Client: The target is a STAS/SEC14 domain-containing protein from Lutibacter.

Target sequence: MIISKYNQQTEILETEFTKDVTLEEIVNYIISIKENKIYHRFLKIKINATNSNFNFSVNDLKTIVIENDKLLEKYDFISDAIIVDNPRTTAISMLFQKLAEKNDKFRFNVFSSDEGASAWLENY

Starting minibinder: MSDEKKFKLAKEFLDILDNLSDEEFNKKATEILKEIEKSVSYKGFLEMLAYLIENEDASVEDFDFEKFENDDDSDDQVEELFEQIVKNKQ

Structure prediction before any mutation:
């Protein structure tokens, strides 16, 4: 399950992944950001994935990259930090980071703490 | 380690990502990562994994293993995150 709230003070889209997170949920989340007309064109995203489990295949990462590239047509730059707490979620997140880094309008980074993620986002 | 064995370990790593529980993944992934680090940097292993995802019919001859065996500036974050996988075995 994916829920998000835009923090207008920090201008960070604060997202929580909980329990099973499916490909459909991730794609719908990306589309919702793409269709949003209010977010800053330099968007910061912080994802708390510490209470979640990815329920999709490694091959589905290609679909996520395609949808992310479509999202990036609507923004000038997105910095996206994910917070993880287990080896499988970490490995999948690092694979997405590597696959998605080809687009110069996007930086995705993987952290073990909220403090690390927040500090990295402040550099943008 | 032979290039064919490196490729086999990378394919196995992707397979366990899809097919094992988190606990079983952690145990098996630790074994694979300890074996691969003898020959390839973790950054190089991550590059191999990404290559295999993008190239379904990839063969061992198509990947430039020499690029990742040379001493270059490693991505310290990649190394630290992979080491966390190895150290988180309970």
């Amino acid at each position: 399950m994916i829920i998000s709230k835009y923090n207008q003070q920090t201008e960070i889209l604060e997202t929580e992944f909980t329990k099973d997170v499916t490909l459909e949920e991730i794609v719908n989340y990306i589309i919702s950001i793409k269709e949003n007309k209010i977010y800053h064109r330099f968007l910061k995203i912080k994802i708390n994935a510490t209470n979640s489990n990815f329920n999709f295949s490694v091959n589905d990462l290609k679909t996520i990259v395609i949808e992310n590239d479509k999202l990036l047509e609507k923004y000038d730059f997105i910095s996206d930090a994910i917070i993880v707490d287990n080896p499988r979620t970490t490995a999948i997140s690092m694979l997405f980071q590597k696959l998605a880094e080809k687009n110069d309008k996007f930086r995705f980074n993987v952290f073990s703490s909220d403090e690390g993620a927040s500090a990295w986002l402040e550099n943008y | 380690m032979s290039d064919e064995k490196k490729f086999k370990l990378a394919k196995e790593f992707l397979d366990i990502l899809d097919n094992l529980s988190d606990e079983e993944f952690n145990k098996k992934a630790t074994e694979i990562l300890k074996e691969i680090e003898k020959s390839v940097s973790y950054k190089g292993f991550l590059e191999m994994l990404a290559y295999l995802i993008e190239n379904e019919d990839a063969s061992v001859e198509d990947f430039d293993f020499e690029k990742f065996e040379n001493d270059d500036d490693s991505d310290d974050q990649v190394e630290e995150l992979f080491e966390q996988i190895v150290k988180n075995k309970q």

Consultant: Every structure and binding outcome here is computed, not measured.

Client: The first trial makes two binder edits, L49E and F82A. Leu49 rests against the target's Leu95, and Phe82 against its Met94. Can you tell me whether they improve or worsen predicted binding?

Consultant: They worsen it greatly, leaving no reliable pose. Burying a charge and removing a large ring could each spoil the fit to this hydrophobic target helix. The starting design remains the incumbent, our best so far.

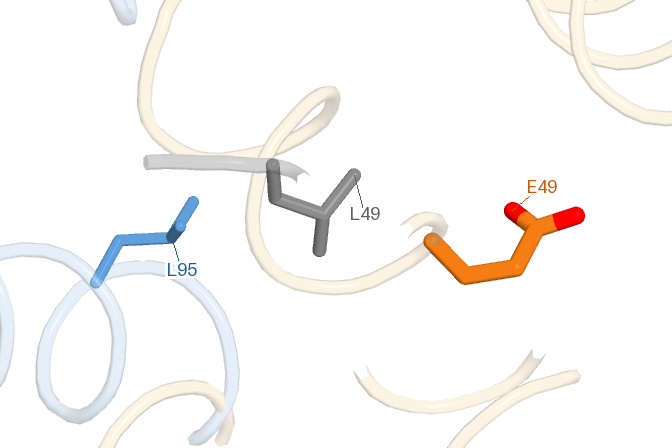
L49E overlaid on the incumbent's pose near Leu95, with the old side chain gray, the new one orange and target residues blue. Each close-up shows one of several predicted models, with close polar atoms joined by dashes; only those that persist from model to model count as bonds in the text.

Client: Leu17 touches the target's Val58 and Ile92 and has a backbone hydrogen bond to its Arg88, while Phe25 lies against target Pro87 and Arg88. If we introduced L17F and F25M, should we expect improvement?

Consultant: No, expect a steep decline, with no dependable placement. Both replacements are hydrophobic, so shape may be the trouble: a ring could crowd position 17, and methionine lacks phenylalanine's flat face.

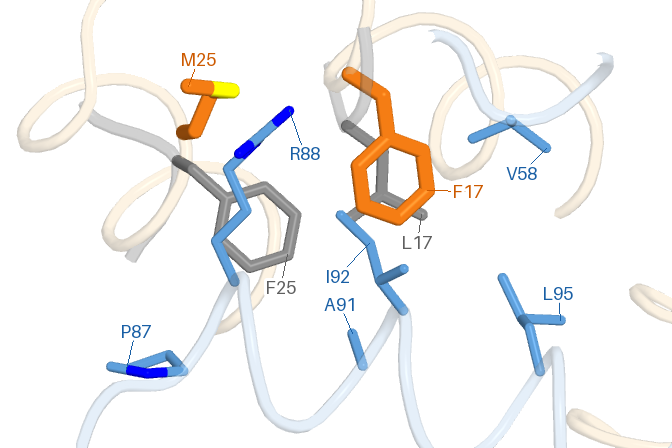
L17F and F25M overlaid near target Val58, Pro87, Arg88 and Ile92.

Client: Should I expect L17D with L46T to boost binding? Besides Leu17, this replaces Leu46 in the binder's third helix, which covers target Met94, Leu95 and Lys98.

Consultant: No, expect a large drop, and the pose becomes uncertain. Two leucines give way to shorter, more polar residues, probably leaving hydrophobic target surface poorly covered.

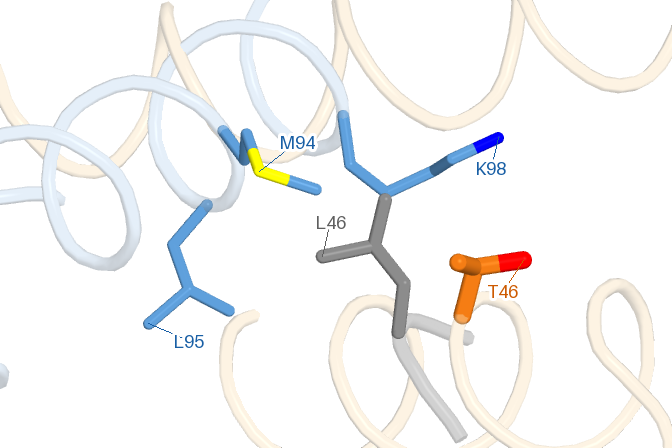
L46T overlaid near target Met94, Leu95 and Lys98.

Client: Glu47 forms a salt bridge with the target's Lys98 but sits near its like-charged Glu101. Does E47D improve or worsen the prediction?

Consultant: Neither; it looks neutral, so the incumbent stays. Aspartate keeps the bridge and avoids Glu101, while binder Lys43 now approaches Lys98. One repulsion may simply replace another.

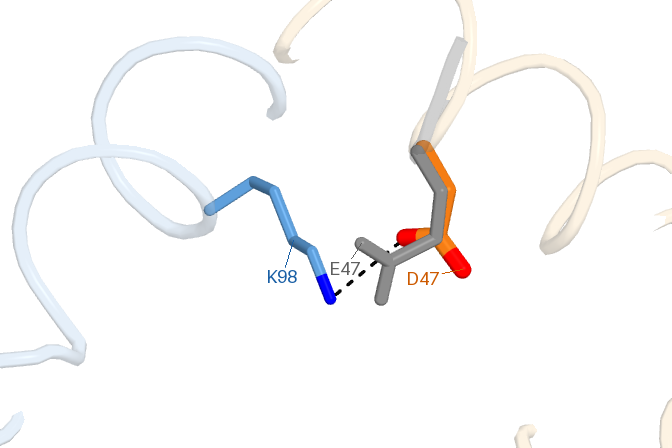
E47D beside target Lys98.

Client: Leu81, in the binder's fifth helix, contacts target Thr90, Met94 and Val110. If we introduced L81G, should we expect improvement?

Consultant: No, expect no meaningful change, and we keep leucine. Glycine only grazes Thr90 and Met94, so the contacts don't explain this tolerance. A residue can touch several partners and still be dispensable in the model.

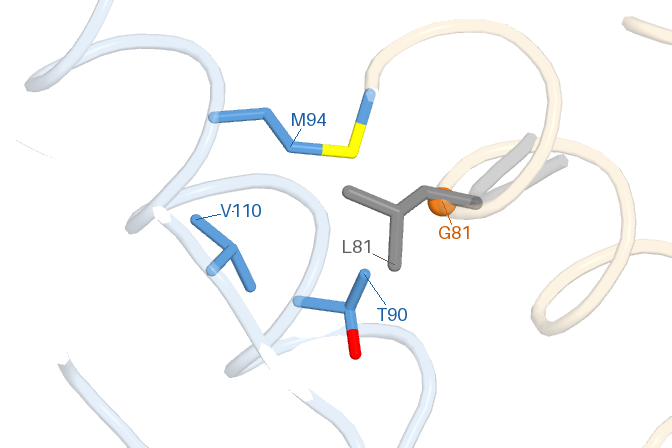
L81G with target Thr90, Met94 and Val110.

Client: Ala50 sits against the target's Lys98, and Glu56, in a binder loop, pairs with its Lys62. Should I expect a boost from A50R and E56K?

Consultant: No, expect a severe decline, without a trustworthy pose. Both edits put positive charge near target lysines, and arginine needs much more room than alanine. Repulsion or crowding could be responsible.

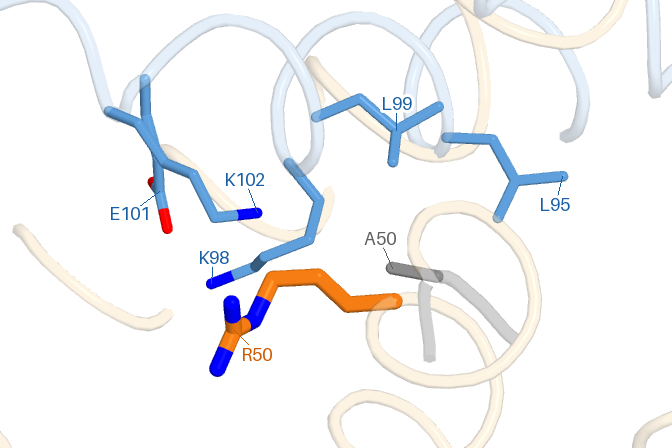
A50R overlaid near target Leu95, Lys98, Leu99, Glu101 and Lys102.

Client: Lys6, in the binder's first helix, has no lasting contact with the target. Can you tell me whether K6F helps or hurts?

Consultant: It is predicted to hurt badly, and no clear pose emerges. Interface contacts don't explain that. Perhaps the aromatic ring disturbs the binder's own fold.

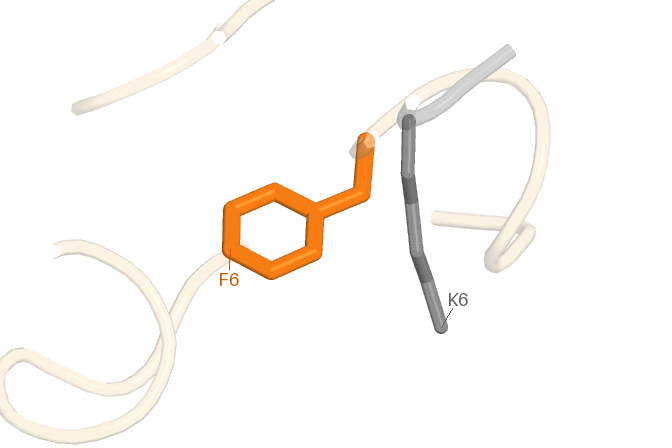
K6F overlaid on the incumbent's pose, with no target residue close enough to draw.

Client: If we introduced L46R and L49F, should the binder improve? Both leucines touch target Leu95, and Leu46 also reaches Met94 and Lys98.

Consultant: No, expect a major decline. Phe49 still meets Leu95, but Arg46 trades leucine's packing for a hydrogen bond to target Gln97. That is plausibly a poor exchange, though the larger ring at 49 could also contribute.

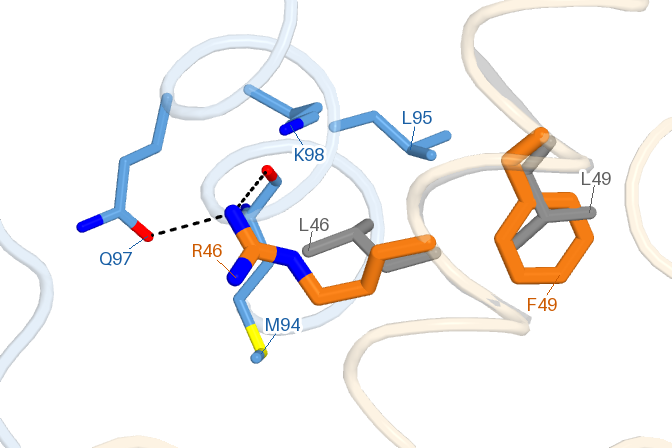
L46R and L49F with target Met94, Leu95, Gln97 and Lys98.

Client: Should I expect a boost from F25M and F82E? These replace the rings against the target's Pro87 and Arg88, and against its Met94.

Consultant: No, expect much weaker binding. Neither new residue holds a steady contact, and binder Asn26 loses target Pro87. Gains elsewhere, including a hydrogen bond from binder Glu80 to target Ser112, apparently cannot make up for the lost packing.

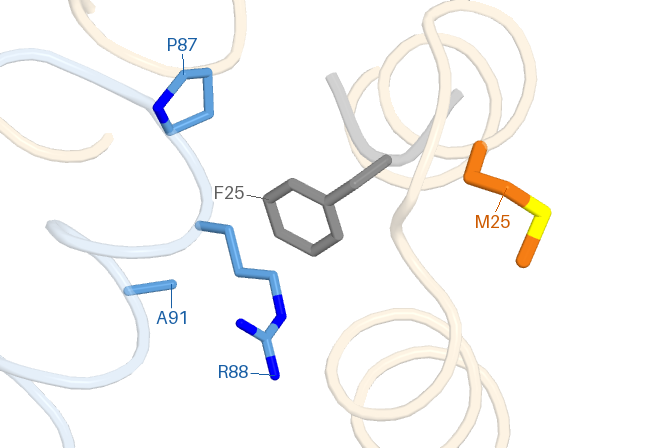
F25M with target Pro87, Arg88 and Ala91.

Client: Ile53 nestles among target Val58, Lys62, Leu95 and Leu99, and Ile85 meets target Pro87 and Thr90. Do I53Q and I85M improve or worsen things?

Consultant: They worsen the prediction sharply, leaving the binder's placement unresolved. A polar amide seems ill suited to the largely hydrophobic hollow around position 53, but this trial cannot separate the edits.

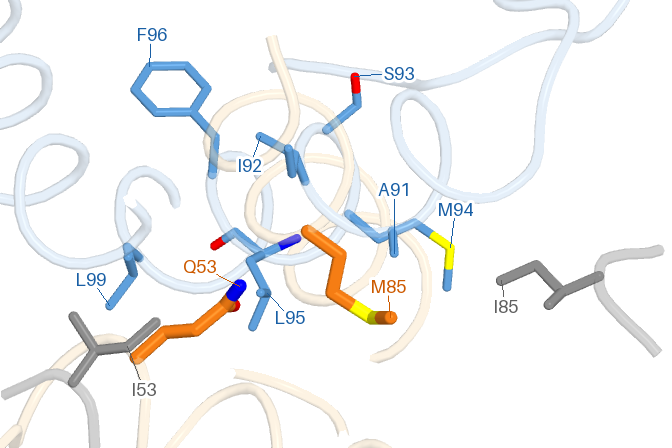
I53Q and I85M overlaid near target Ala91, Ile92, Met94, Leu95 and Leu99.

Client: Leu14, in the first helix, leans on the target's Val58. If we introduced L14M, should we expect improvement?

Consultant: No, expect a large decline, with no convincing pose. Leucine's branched shape may fit better than flexible methionine, although the contact hardly explains so big an effect.

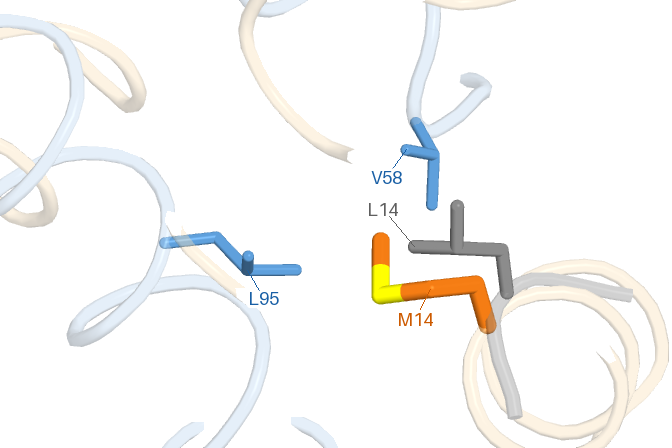
L14M overlaid near target Val58 and Leu95.

Client: Asp18 touches target Ser57 and Val58 and hydrogen-bonds to the Val58 backbone. Should I expect D18L to boost binding?

Consultant: No, expect a steep fall. Leucine keeps only the Ser57 contact. Aspartate probably caps an exposed backbone NH at the start of that target helix, which a hydrocarbon side chain cannot do.

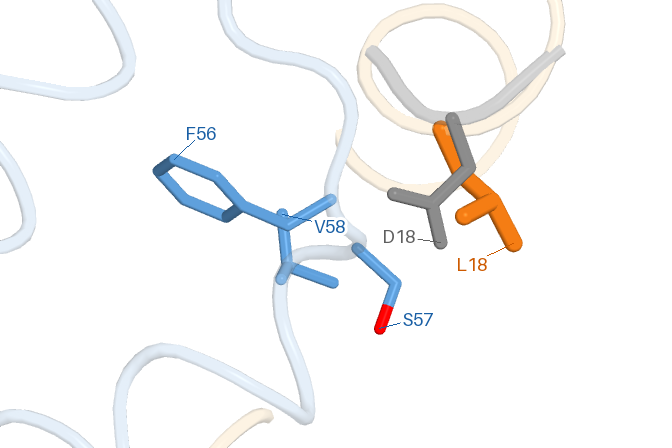
D18L with target Phe56, Ser57 and Val58.

Client: Leu20, in a binder loop, only brushes the target's Arg88, and Glu56 has its salt bridge to target Lys62. Can you tell me whether L20A with E56P helps or hurts?

Consultant: It improves predicted binding, and this becomes the incumbent. Pro56 gives up the bridge, but Arg88 gains hydrogen bonds to the backbones of binder Ile16, Ala20 and Ser21, plus a salt bridge with binder Asp22. The smaller alanine may let arginine settle in, though the edits came together.

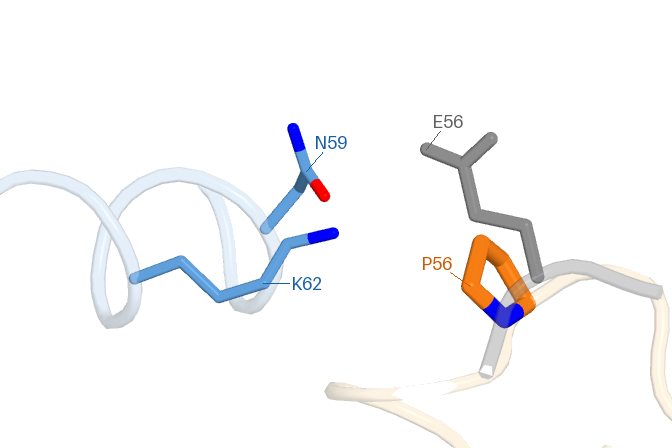
E56P with target Asn59 and Lys62.

Client: Ala50 now touches target Lys98 and Leu99, while Lys89, near the binder's end, has no steady partner. If we introduced A50P and K89H, should we expect improvement?

Consultant: No, expect a decline, so neither is kept. Pro50 retains those contacts and His89 reaches target Pro87, but binder Leu46 loses Leu95 and Glu47 loses its packing against Lys98. Proline may distort the third helix.

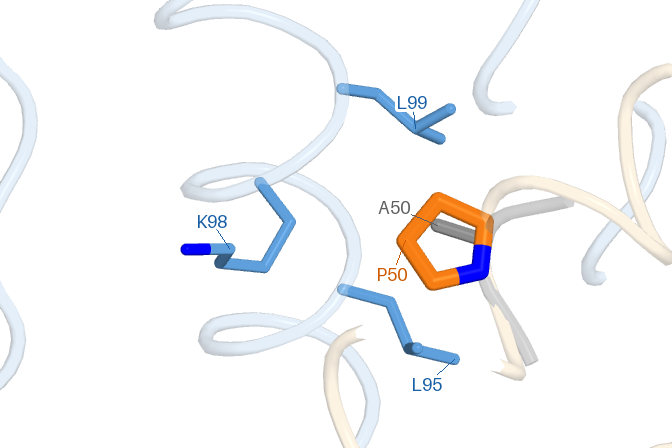
A50P with target Leu95, Lys98 and Leu99.

Client: Gln84, in the fifth helix, just skims the target's Ser112. Should I expect a boost from Q84D?

Consultant: No, expect no change, and the incumbent stands. Aspartate is equally distant from a firm contact, suggesting that this position contributes little.

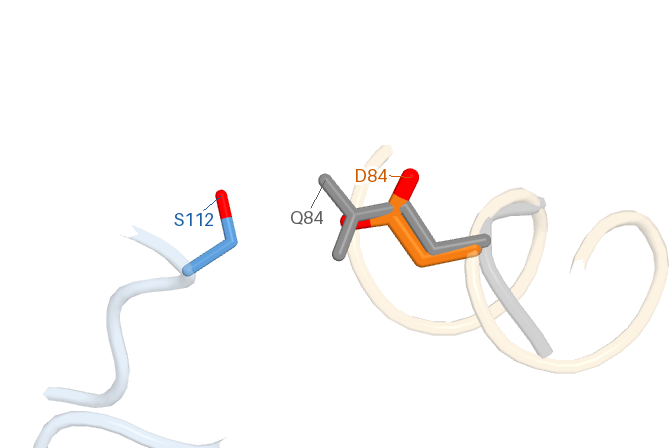
Q84D near target Ser112.

Client: Pro56 scarcely reaches the target's Lys62. Does reverting it with P56E improve or worsen the prediction?

Consultant: Neither; it looks neutral, and proline stays. The salt bridge returns without evident benefit, perhaps because water competes for both charges. This also points to L20A as the source of the earlier gain.

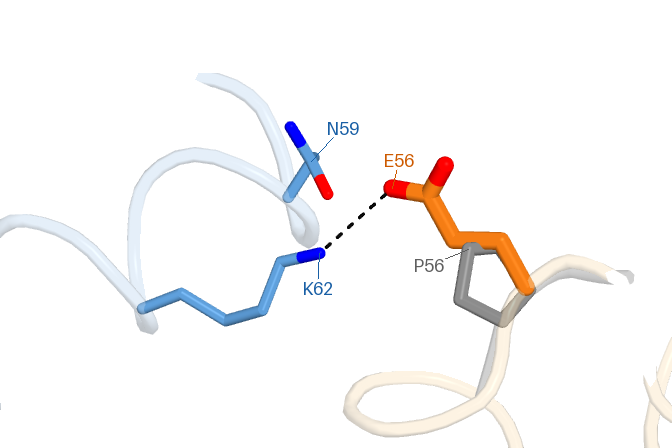
P56E with target Asn59 and Lys62.

Client: If we introduced Q84H and I85N, should the binder improve? Gln84 lies at the fringe of target Ser112, and Ile85 now touches target Pro87, Thr90 and Ala91.

Consultant: No, expect no meaningful change, so neither carries forward. His84 has no steady contact and Asn85 keeps only Thr90. Binder Val86 moves against Pro87 and Thr90, possibly compensating.

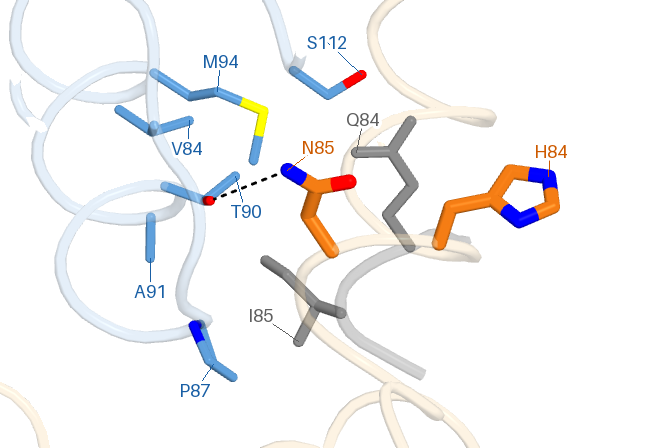
Q84H and I85N with target Pro87, Thr90, Ala91 and Ser112.

Client: Should I expect K89F to boost binding? Lys89 still has no regular partner on the target.

Consultant: Yes, a boost is likely, making this the incumbent. Phe89 lies across target Val84, Asp85, Asn86, Pro87 and Thr90, and binder Asn88 also meets Pro87. The broad ring probably covers a patch that lysine left unused.

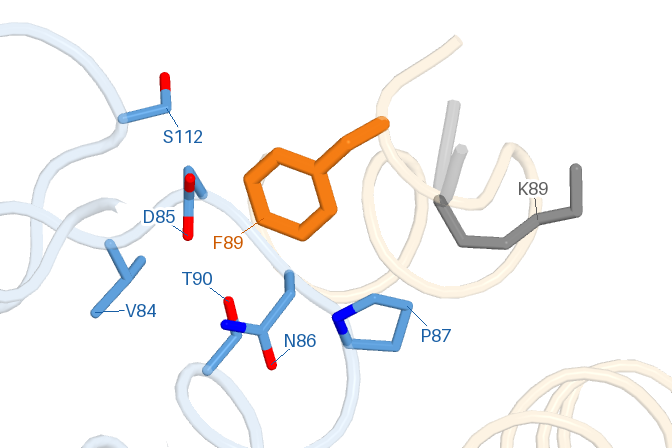
K89F with target Val84, Asp85, Asn86, Pro87 and Thr90.

Client: Ile16 hydrogen-bonds to the target's Arg88 through its backbone. Can you tell me whether I16L helps or hurts?

Consultant: Neither; predicted binding is about the same, so isoleucine stays. The bond survives, presumably because it doesn't use the side chain. Binder Leu17 adds packing with target Arg88 and Ala91, without apparent benefit.

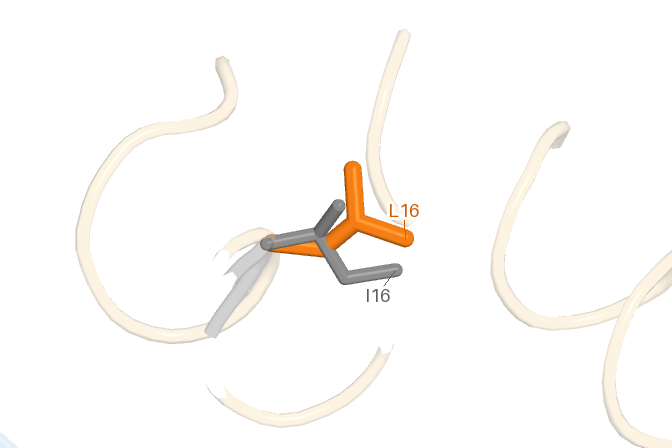
I16L, with no target residue close enough to draw.

Client: Which design comes out best overall?

Consultant: The one carrying L20A, E56P and K89F. It is predicted to bind far better than the start, with a confidently modelled interface.

Final sequence: MSDEKKFKLAKEFLDILDNASDEEFNKKATEILKEIEKSVSYKGFLEMLAYLIENPDASVEDFDFEKFENDDDSDDQVEELFEQIVKNFQ

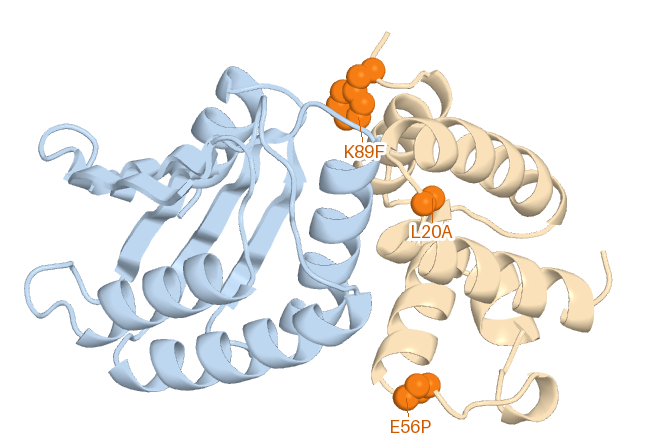
The final complex, with the target pale blue, the binder pale orange and the changed side chains as orange spheres.

Client: What does this target want from a binder?

Consultant: The predictions favor close hydrophobic coverage of its Val58 and its helix from Pro87 to Leu99. Binder Leu14, Leu17, Phe25, Leu46, Leu49, Ile53 and Phe82 supply much of that, although only Leu14 is tested alone. Around this core, they favor Asp18 for the backbone of target Val58, a small residue at 20 so the binder's backbone and Asp22 can hold target Arg88, and phenylalanine at 89 for the patch beside target Pro87. Binder positions 16, 47, 56, 81, 84 and 85 look more forgiving, at least for some replacements.

The predictions argue against polar or charged residues in the core, added positive charge facing the target's lysines, and proline within the third helix. They also discourage assuming that a similar side chain, or an edit away from the interface, is harmless.